# Editing a minibinder against a Fructilactobacillus DUF2507 protein

The binder covered a mostly helical surface of a DUF2507 domain-containing protein from Fructilactobacillus, where aspartates lie among leucine, isoleucine and tryptophan side chains. All structures and binding effects described here were computed, and none was measured.

Target sequence: MNKYEKFRKEHSDSPFWGIELLRDSLLPDLLDQDIHDILYWGGKDLATKFPVASNDDLQAFFKQSQFGNLELKKENIKKISWKLSGPEVETRLKLNKDPDFMLEAGFLAQTKQQIDQISTECEATIKLNSVNFNVVSDPNAPVNNPSDFKTINIAK

Starting design, 90 residues: SSAFIEAFLAKNLPELQQAMRDAPDDLAGFRRTVRRQAPEALQARDPDDRVKLLRILLVASFLVSWRRSGVMTEREMEAQFQKTVDRARQ

On the binder's third helix, Arg55 hydrogen-bonded to the backbone of target Asp29 and Leu30, Trp66 lay against Ile38, Trp41, Gly42 and Asp45, and Ser69 hydrogen-bonded to Asp45. The following loop and fourth helix reached target Trp41, Asp37 and Asp34. This design was the first running best.

## V71M/M72D

V71M/M72D came out far behind in the prediction. These binder loop positions had touched target Lys44 and Asp45 (Val71) and Trp41 (Met72), but the variant could not be placed reliably. Aspartate may be a poor neighbour for the tryptophan ring, though neither edit was isolated.

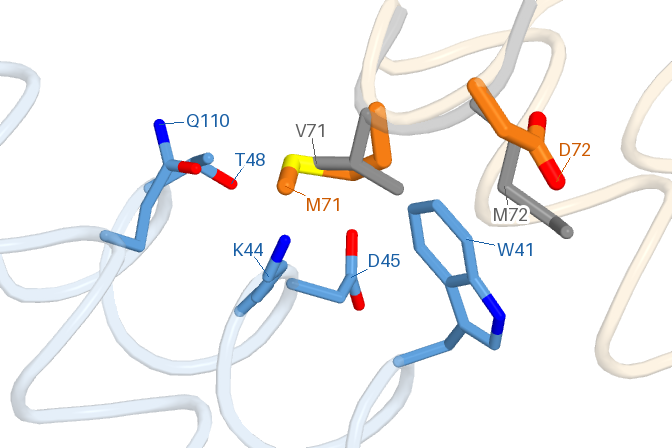
V71M/M72D near target Trp41, Lys44 and Asp45, with old side chains gray, new ones orange and target residues blue. In every panel, a dashed line is a polar contact in that particular model; the discussion ignores those that don't recur across predictions.

## R55K/V71A/Q80I/K83T

With R55K/V71A/Q80I/K83T, predicted binding was much weaker. The edits replaced the binder's backbone-binding Arg55, shortened Val71 and removed polar groups near target Asp37. No dependable binding arrangement emerged, so the cause remained open.

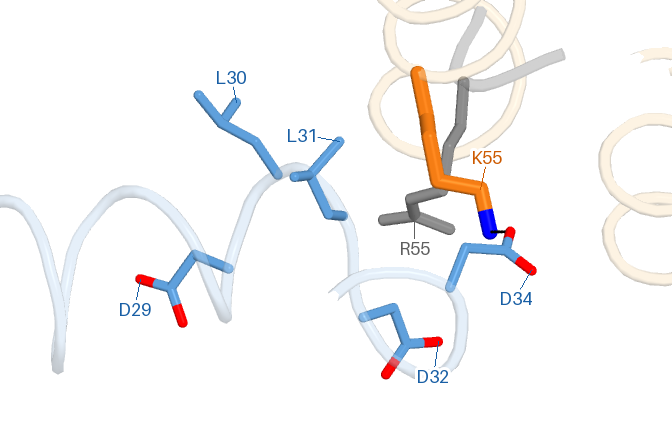
R55K beside target Asp29, Leu30, Leu31, Asp32 and Asp34.

## R55H/W66Y/E76M/T84L

The modelled interaction got far weaker with R55H/W66Y/E76M/T84L. Binder His55 hydrogen-bonded to target Leu30 and Asp34, Tyr66 bonded to the Ile38 backbone, and Met76 still touched Trp41. However, Leu84 could not make threonine's hydrogen bond to Asp34, and the unedited Gln80 and Arg87 lost their hold on Asp37. A loosened fourth helix may have outweighed the new bonds.

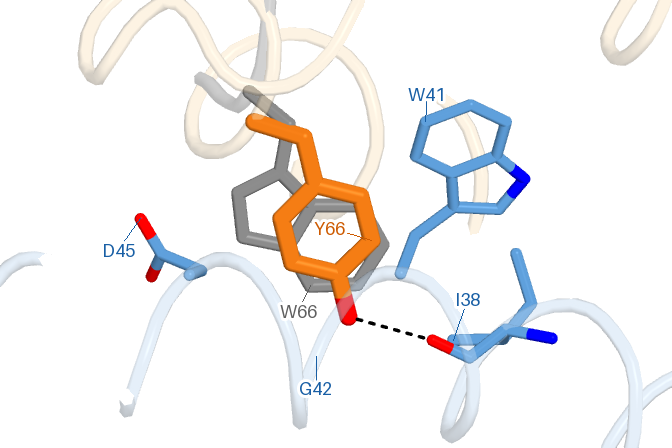
W66Y beside target Ile38, Trp41, Gly42 and Asp45.

## W66F

W66F improved predicted binding and became the running best. Phenylalanine touched the same target residues as tryptophan had. Elsewhere, binder Val59 reached Asp34, Phe62 reached Ile38, and Gln80 traded contact with Ile38 for a hydrogen bond to Asp37. The smaller ring probably let the helices settle more closely while still covering the surface at Gly42, which has no side chain.

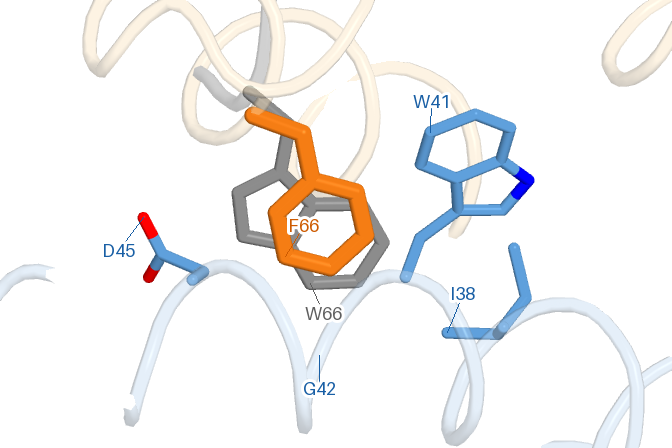
W66F beside target Ile38, Trp41, Gly42 and Asp45.

## V51K/S69N

Predicted affinity rose with V51K/S69N, and both edits were carried forward. Binder Lys51 brushed target Asp29, where valine had made no lasting contact. Asn69 kept serine's hydrogen bond to Asp45 and also rested against it, while Arg55 lost its bond to the Asp29 backbone. Either the added positive charge or the fuller contact could have helped.

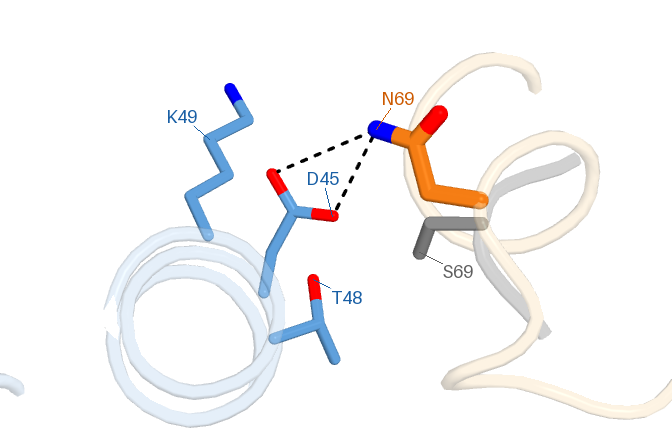
S69N near target Asp45, Thr48 and Lys49.

## Q43R/D48A/R67Y/N69D

Q43R/D48A/R67Y/N69D came out ahead in the prediction and became the running best. Binder positions 43, 48 and 67 had no persistent target contact before or after. Asp69 formed a salt bridge with target Lys49, at the price of sitting near the like-charged Asp45. Binder Leu63 gained contact with Ile38 as Phe66 lost it. The bridge was a plausible contributor, but no single edit could be credited.

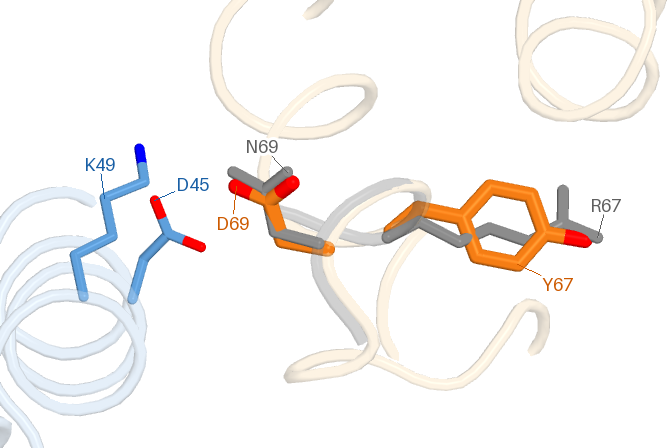
N69D and R67Y, shown with target Asp45 and Lys49.

## V59A/K83F

V59A/K83F sharply reduced predicted binding. Binder Val59 had sat against target Asp34 and Ile38, whereas alanine only grazed Ile38. Phe83 lost lysine's faint contact with Asp37. Salt bridges that the running best made from Lys51 to Asp29 and from Arg55 to Asp34 also disappeared, suggesting that valine's bulk helped seat the third helix.

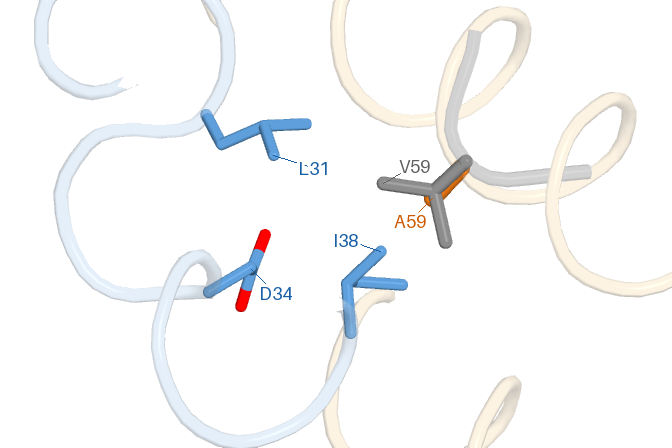
V59A near target Leu31, Asp34 and Ile38.

## K51R/F66Y/Q80R/R87Q

K51R/F66Y/Q80R/R87Q fell well behind in the prediction. Binder Arg51 lost lysine's grip on target Asp29, and Gln87 gave up the salt bridges to Asp34 and Asp37, keeping to Gln33. Arg80 took over those bridges, and Tyr66 added hydrogen bonds to the Ile38 and Gly42 backbone. These gains evidently did not compensate, perhaps because burying a hydroxyl costs it its bonds to water.

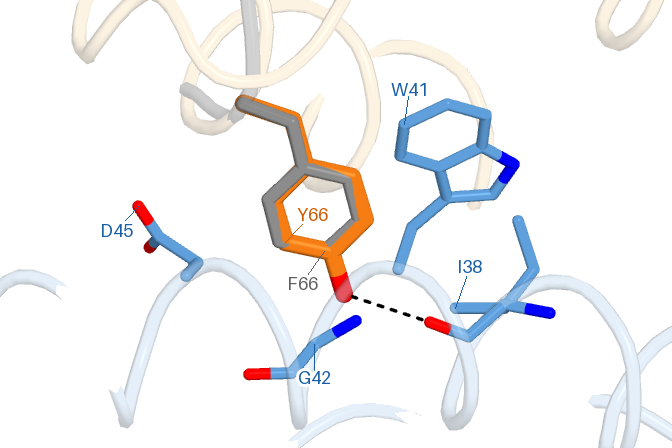
F66Y beside target Ile38, Trp41, Gly42 and Asp45.

## F66S

F66S alone made the modelled interaction much weaker. Serine scarcely reached target Trp41 and Asp45, which the ring had covered along with Gly42. Binder Phe62 took up contact with Trp41 and Gly42 but left Leu31, and Arg55 lost its salt bridge to Asp34. Removing the ring apparently left a gap that could not be filled without disturbing other contacts.

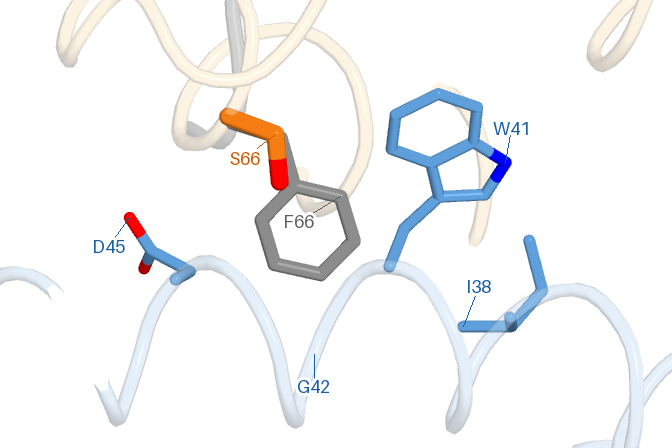
F66S beside target Ile38, Trp41, Gly42 and Asp45.

## L58K/Q80G/K83M/R87K

Predicted affinity fell steeply with L58K/Q80G/K83M/R87K. Binder Lys58 replaced leucine's nonpolar contact with target Leu30 and Leu31 by a hydrogen bond to the Leu30 backbone. Positions 80, 83 and 87 all lost touch with the target, so even a retained positive charge at 87 did not preserve the bridges to Asp34 and Asp37. Glycine may also have destabilized the fourth helix.

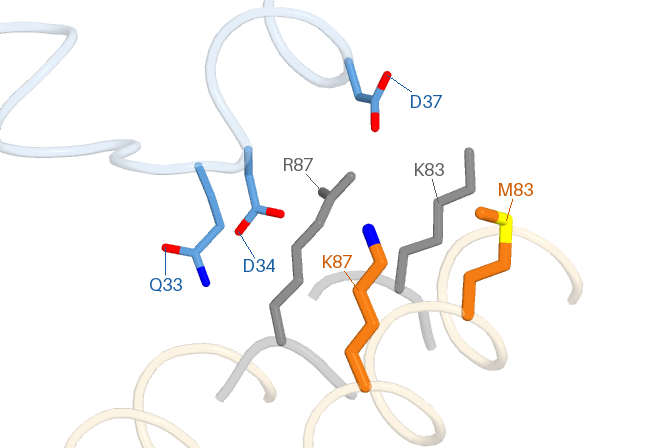
R87K and K83M near target Gln33, Asp34 and Asp37.

## R87Q

Predicted binding was weaker with R87Q alone. Glutamine still lay against target Gln33 but, being neutral, could not form arginine's salt bridges to Asp34 and Asp37. No other contacts changed, which pointed to those charge pairs as the cause.

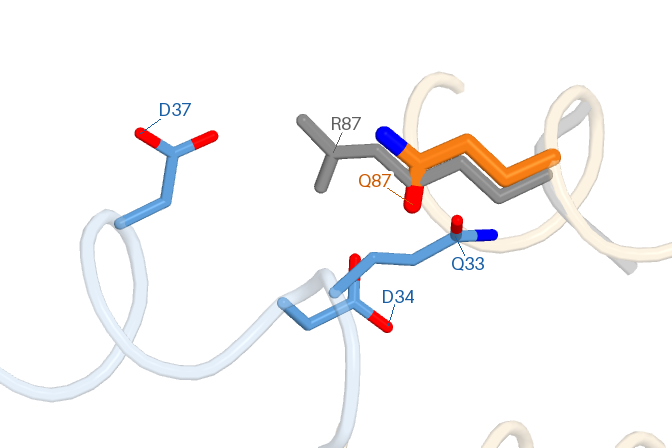
R87Q near target Gln33, Asp34 and Asp37.

## R55W/F62Y/F66Q/E76R

R55W/F62Y/F66Q/E76R greatly reduced predicted binding. The modelled placement was too uncertain to show new contacts. The edits removed the binder charge that had paired with target Asp32 and Asp34, made positions 62 and 66 more polar, and reversed a charge beside Trp41. Any of these could have contributed.

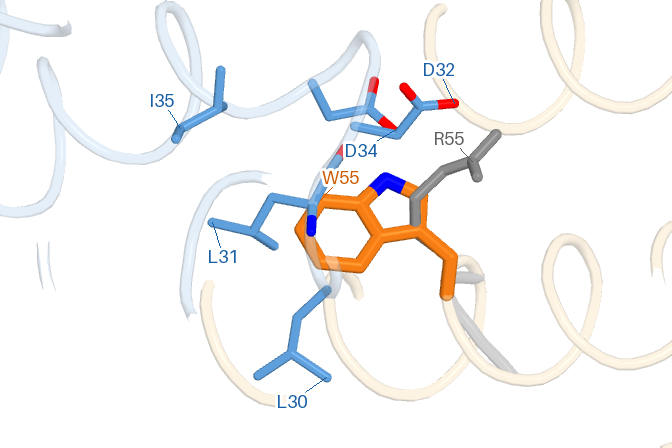
R55W near target Leu30, Leu31, Asp32 and Asp34, with the variant laid onto the earlier design's pose.

## K51M/E76L

The modelled interaction weakened with K51M/E76L. Binder Met51 only skimmed target Asp29, losing lysine's salt bridge and backbone hydrogen bond, while Leu76 touched Trp41 as glutamate had. Arg55 traded its bridges to Asp32 and Asp34 for bonds to the Asp29 and Leu30 backbone. Lost charge pairing seemed the likelier explanation.

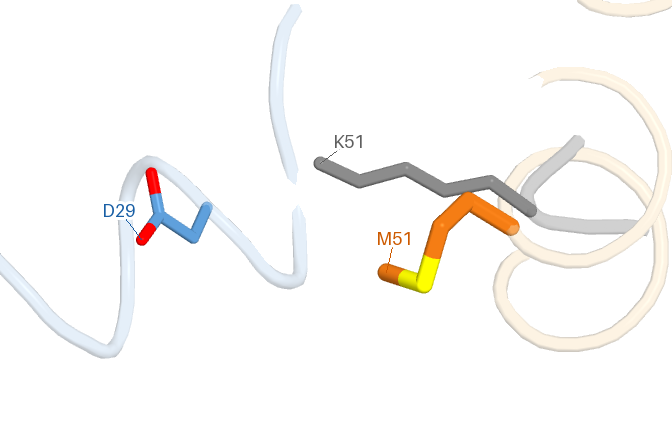
K51M beside target Asp29.

## M72F

M72F left predicted binding far weaker. Phenylalanine in the binder loop touched target Trp41, as methionine had, while Arg55 exchanged its Asp34 salt bridge for a bond to the Leu30 backbone. A rigid ring may fit less well than a flexible chain, but the contacts did not explain so large a drop.

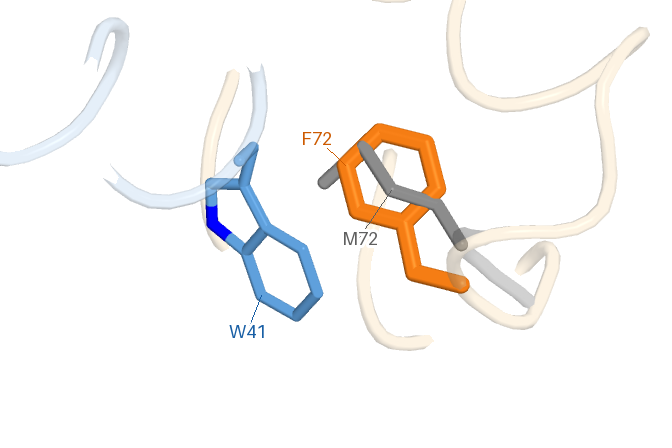
M72F beside target Trp41.

## K51D/R55K/M72Q/K83Q

K51D/R55K/M72Q/K83Q came out far behind in the prediction. Binder Asp51 lost contact with target Asp29, as expected of like charges. Lys55 kept the bridge to Asp34 but lost arginine's contacts with Leu31 and Asp32. Gln72 still touched Trp41, while Gln83 and the unedited Gln80 left Asp37, and Val59 left Ile38. Reduced positive charge facing the aspartates probably contributed.

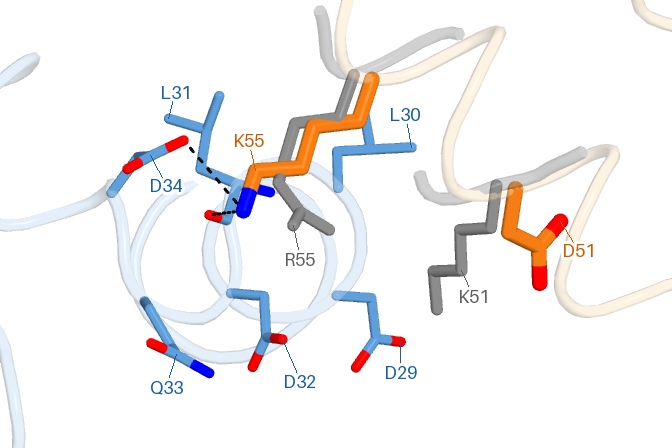
R55K and K51D near target Asp29, Leu31, Asp32 and Asp34.

## The overall best design

The best design combined W66F, V51K and Q43R/D48A/R67Y/N69D, the last of which replaced the interim Asn69. Its predicted binding was much stronger than that of the start, and its interface was modelled with confidence.

Final sequence: SSAFIEAFLAKNLPELQQAMRDAPDDLAGFRRTVRRQAPEALRARDPADRKKLLRILLVASFLVSFYRDGVMTEREMEAQFQKTVDRARQ

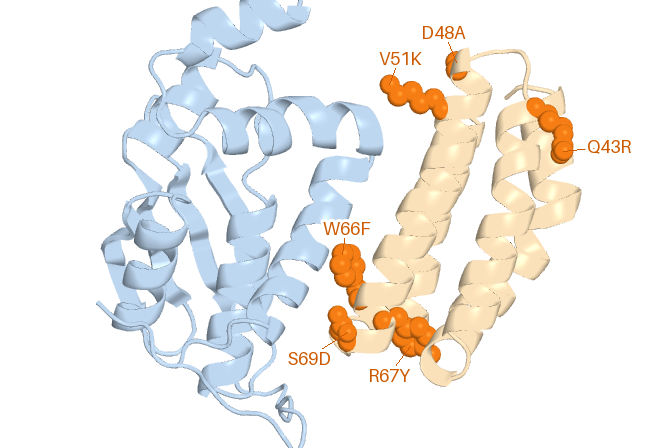
The final complex, with the target pale blue, the binder pale orange and side chains that differ from the start as orange spheres.

## What this target wants from a binder

The predictions favored positive side chains facing the target's aspartates: binder Lys51 at Asp29, Arg55 at Asp32 and Asp34, and Arg87 at Asp34 and Asp37, supported by hydrogen bonds from Gln80 and Thr84. Nonpolar binder residues Leu58, Val59, Phe62 and Leu63 covered the patch formed by target Leu30, Leu31 and Ile38. Over target Trp41 and Gly42, phenylalanine was preferred at binder position 66, with methionine nearby at 72. Binder Asp69 paired with target Lys49, though its own contribution was not isolated.

Single edits argued against serine at 66, phenylalanine at 72 and loss of the charge at 87. Combined edits suggested, less firmly, avoiding a smaller side chain at 59, tyrosine at 66, and replacements for Lys51 or Arg55, even ones of the same charge.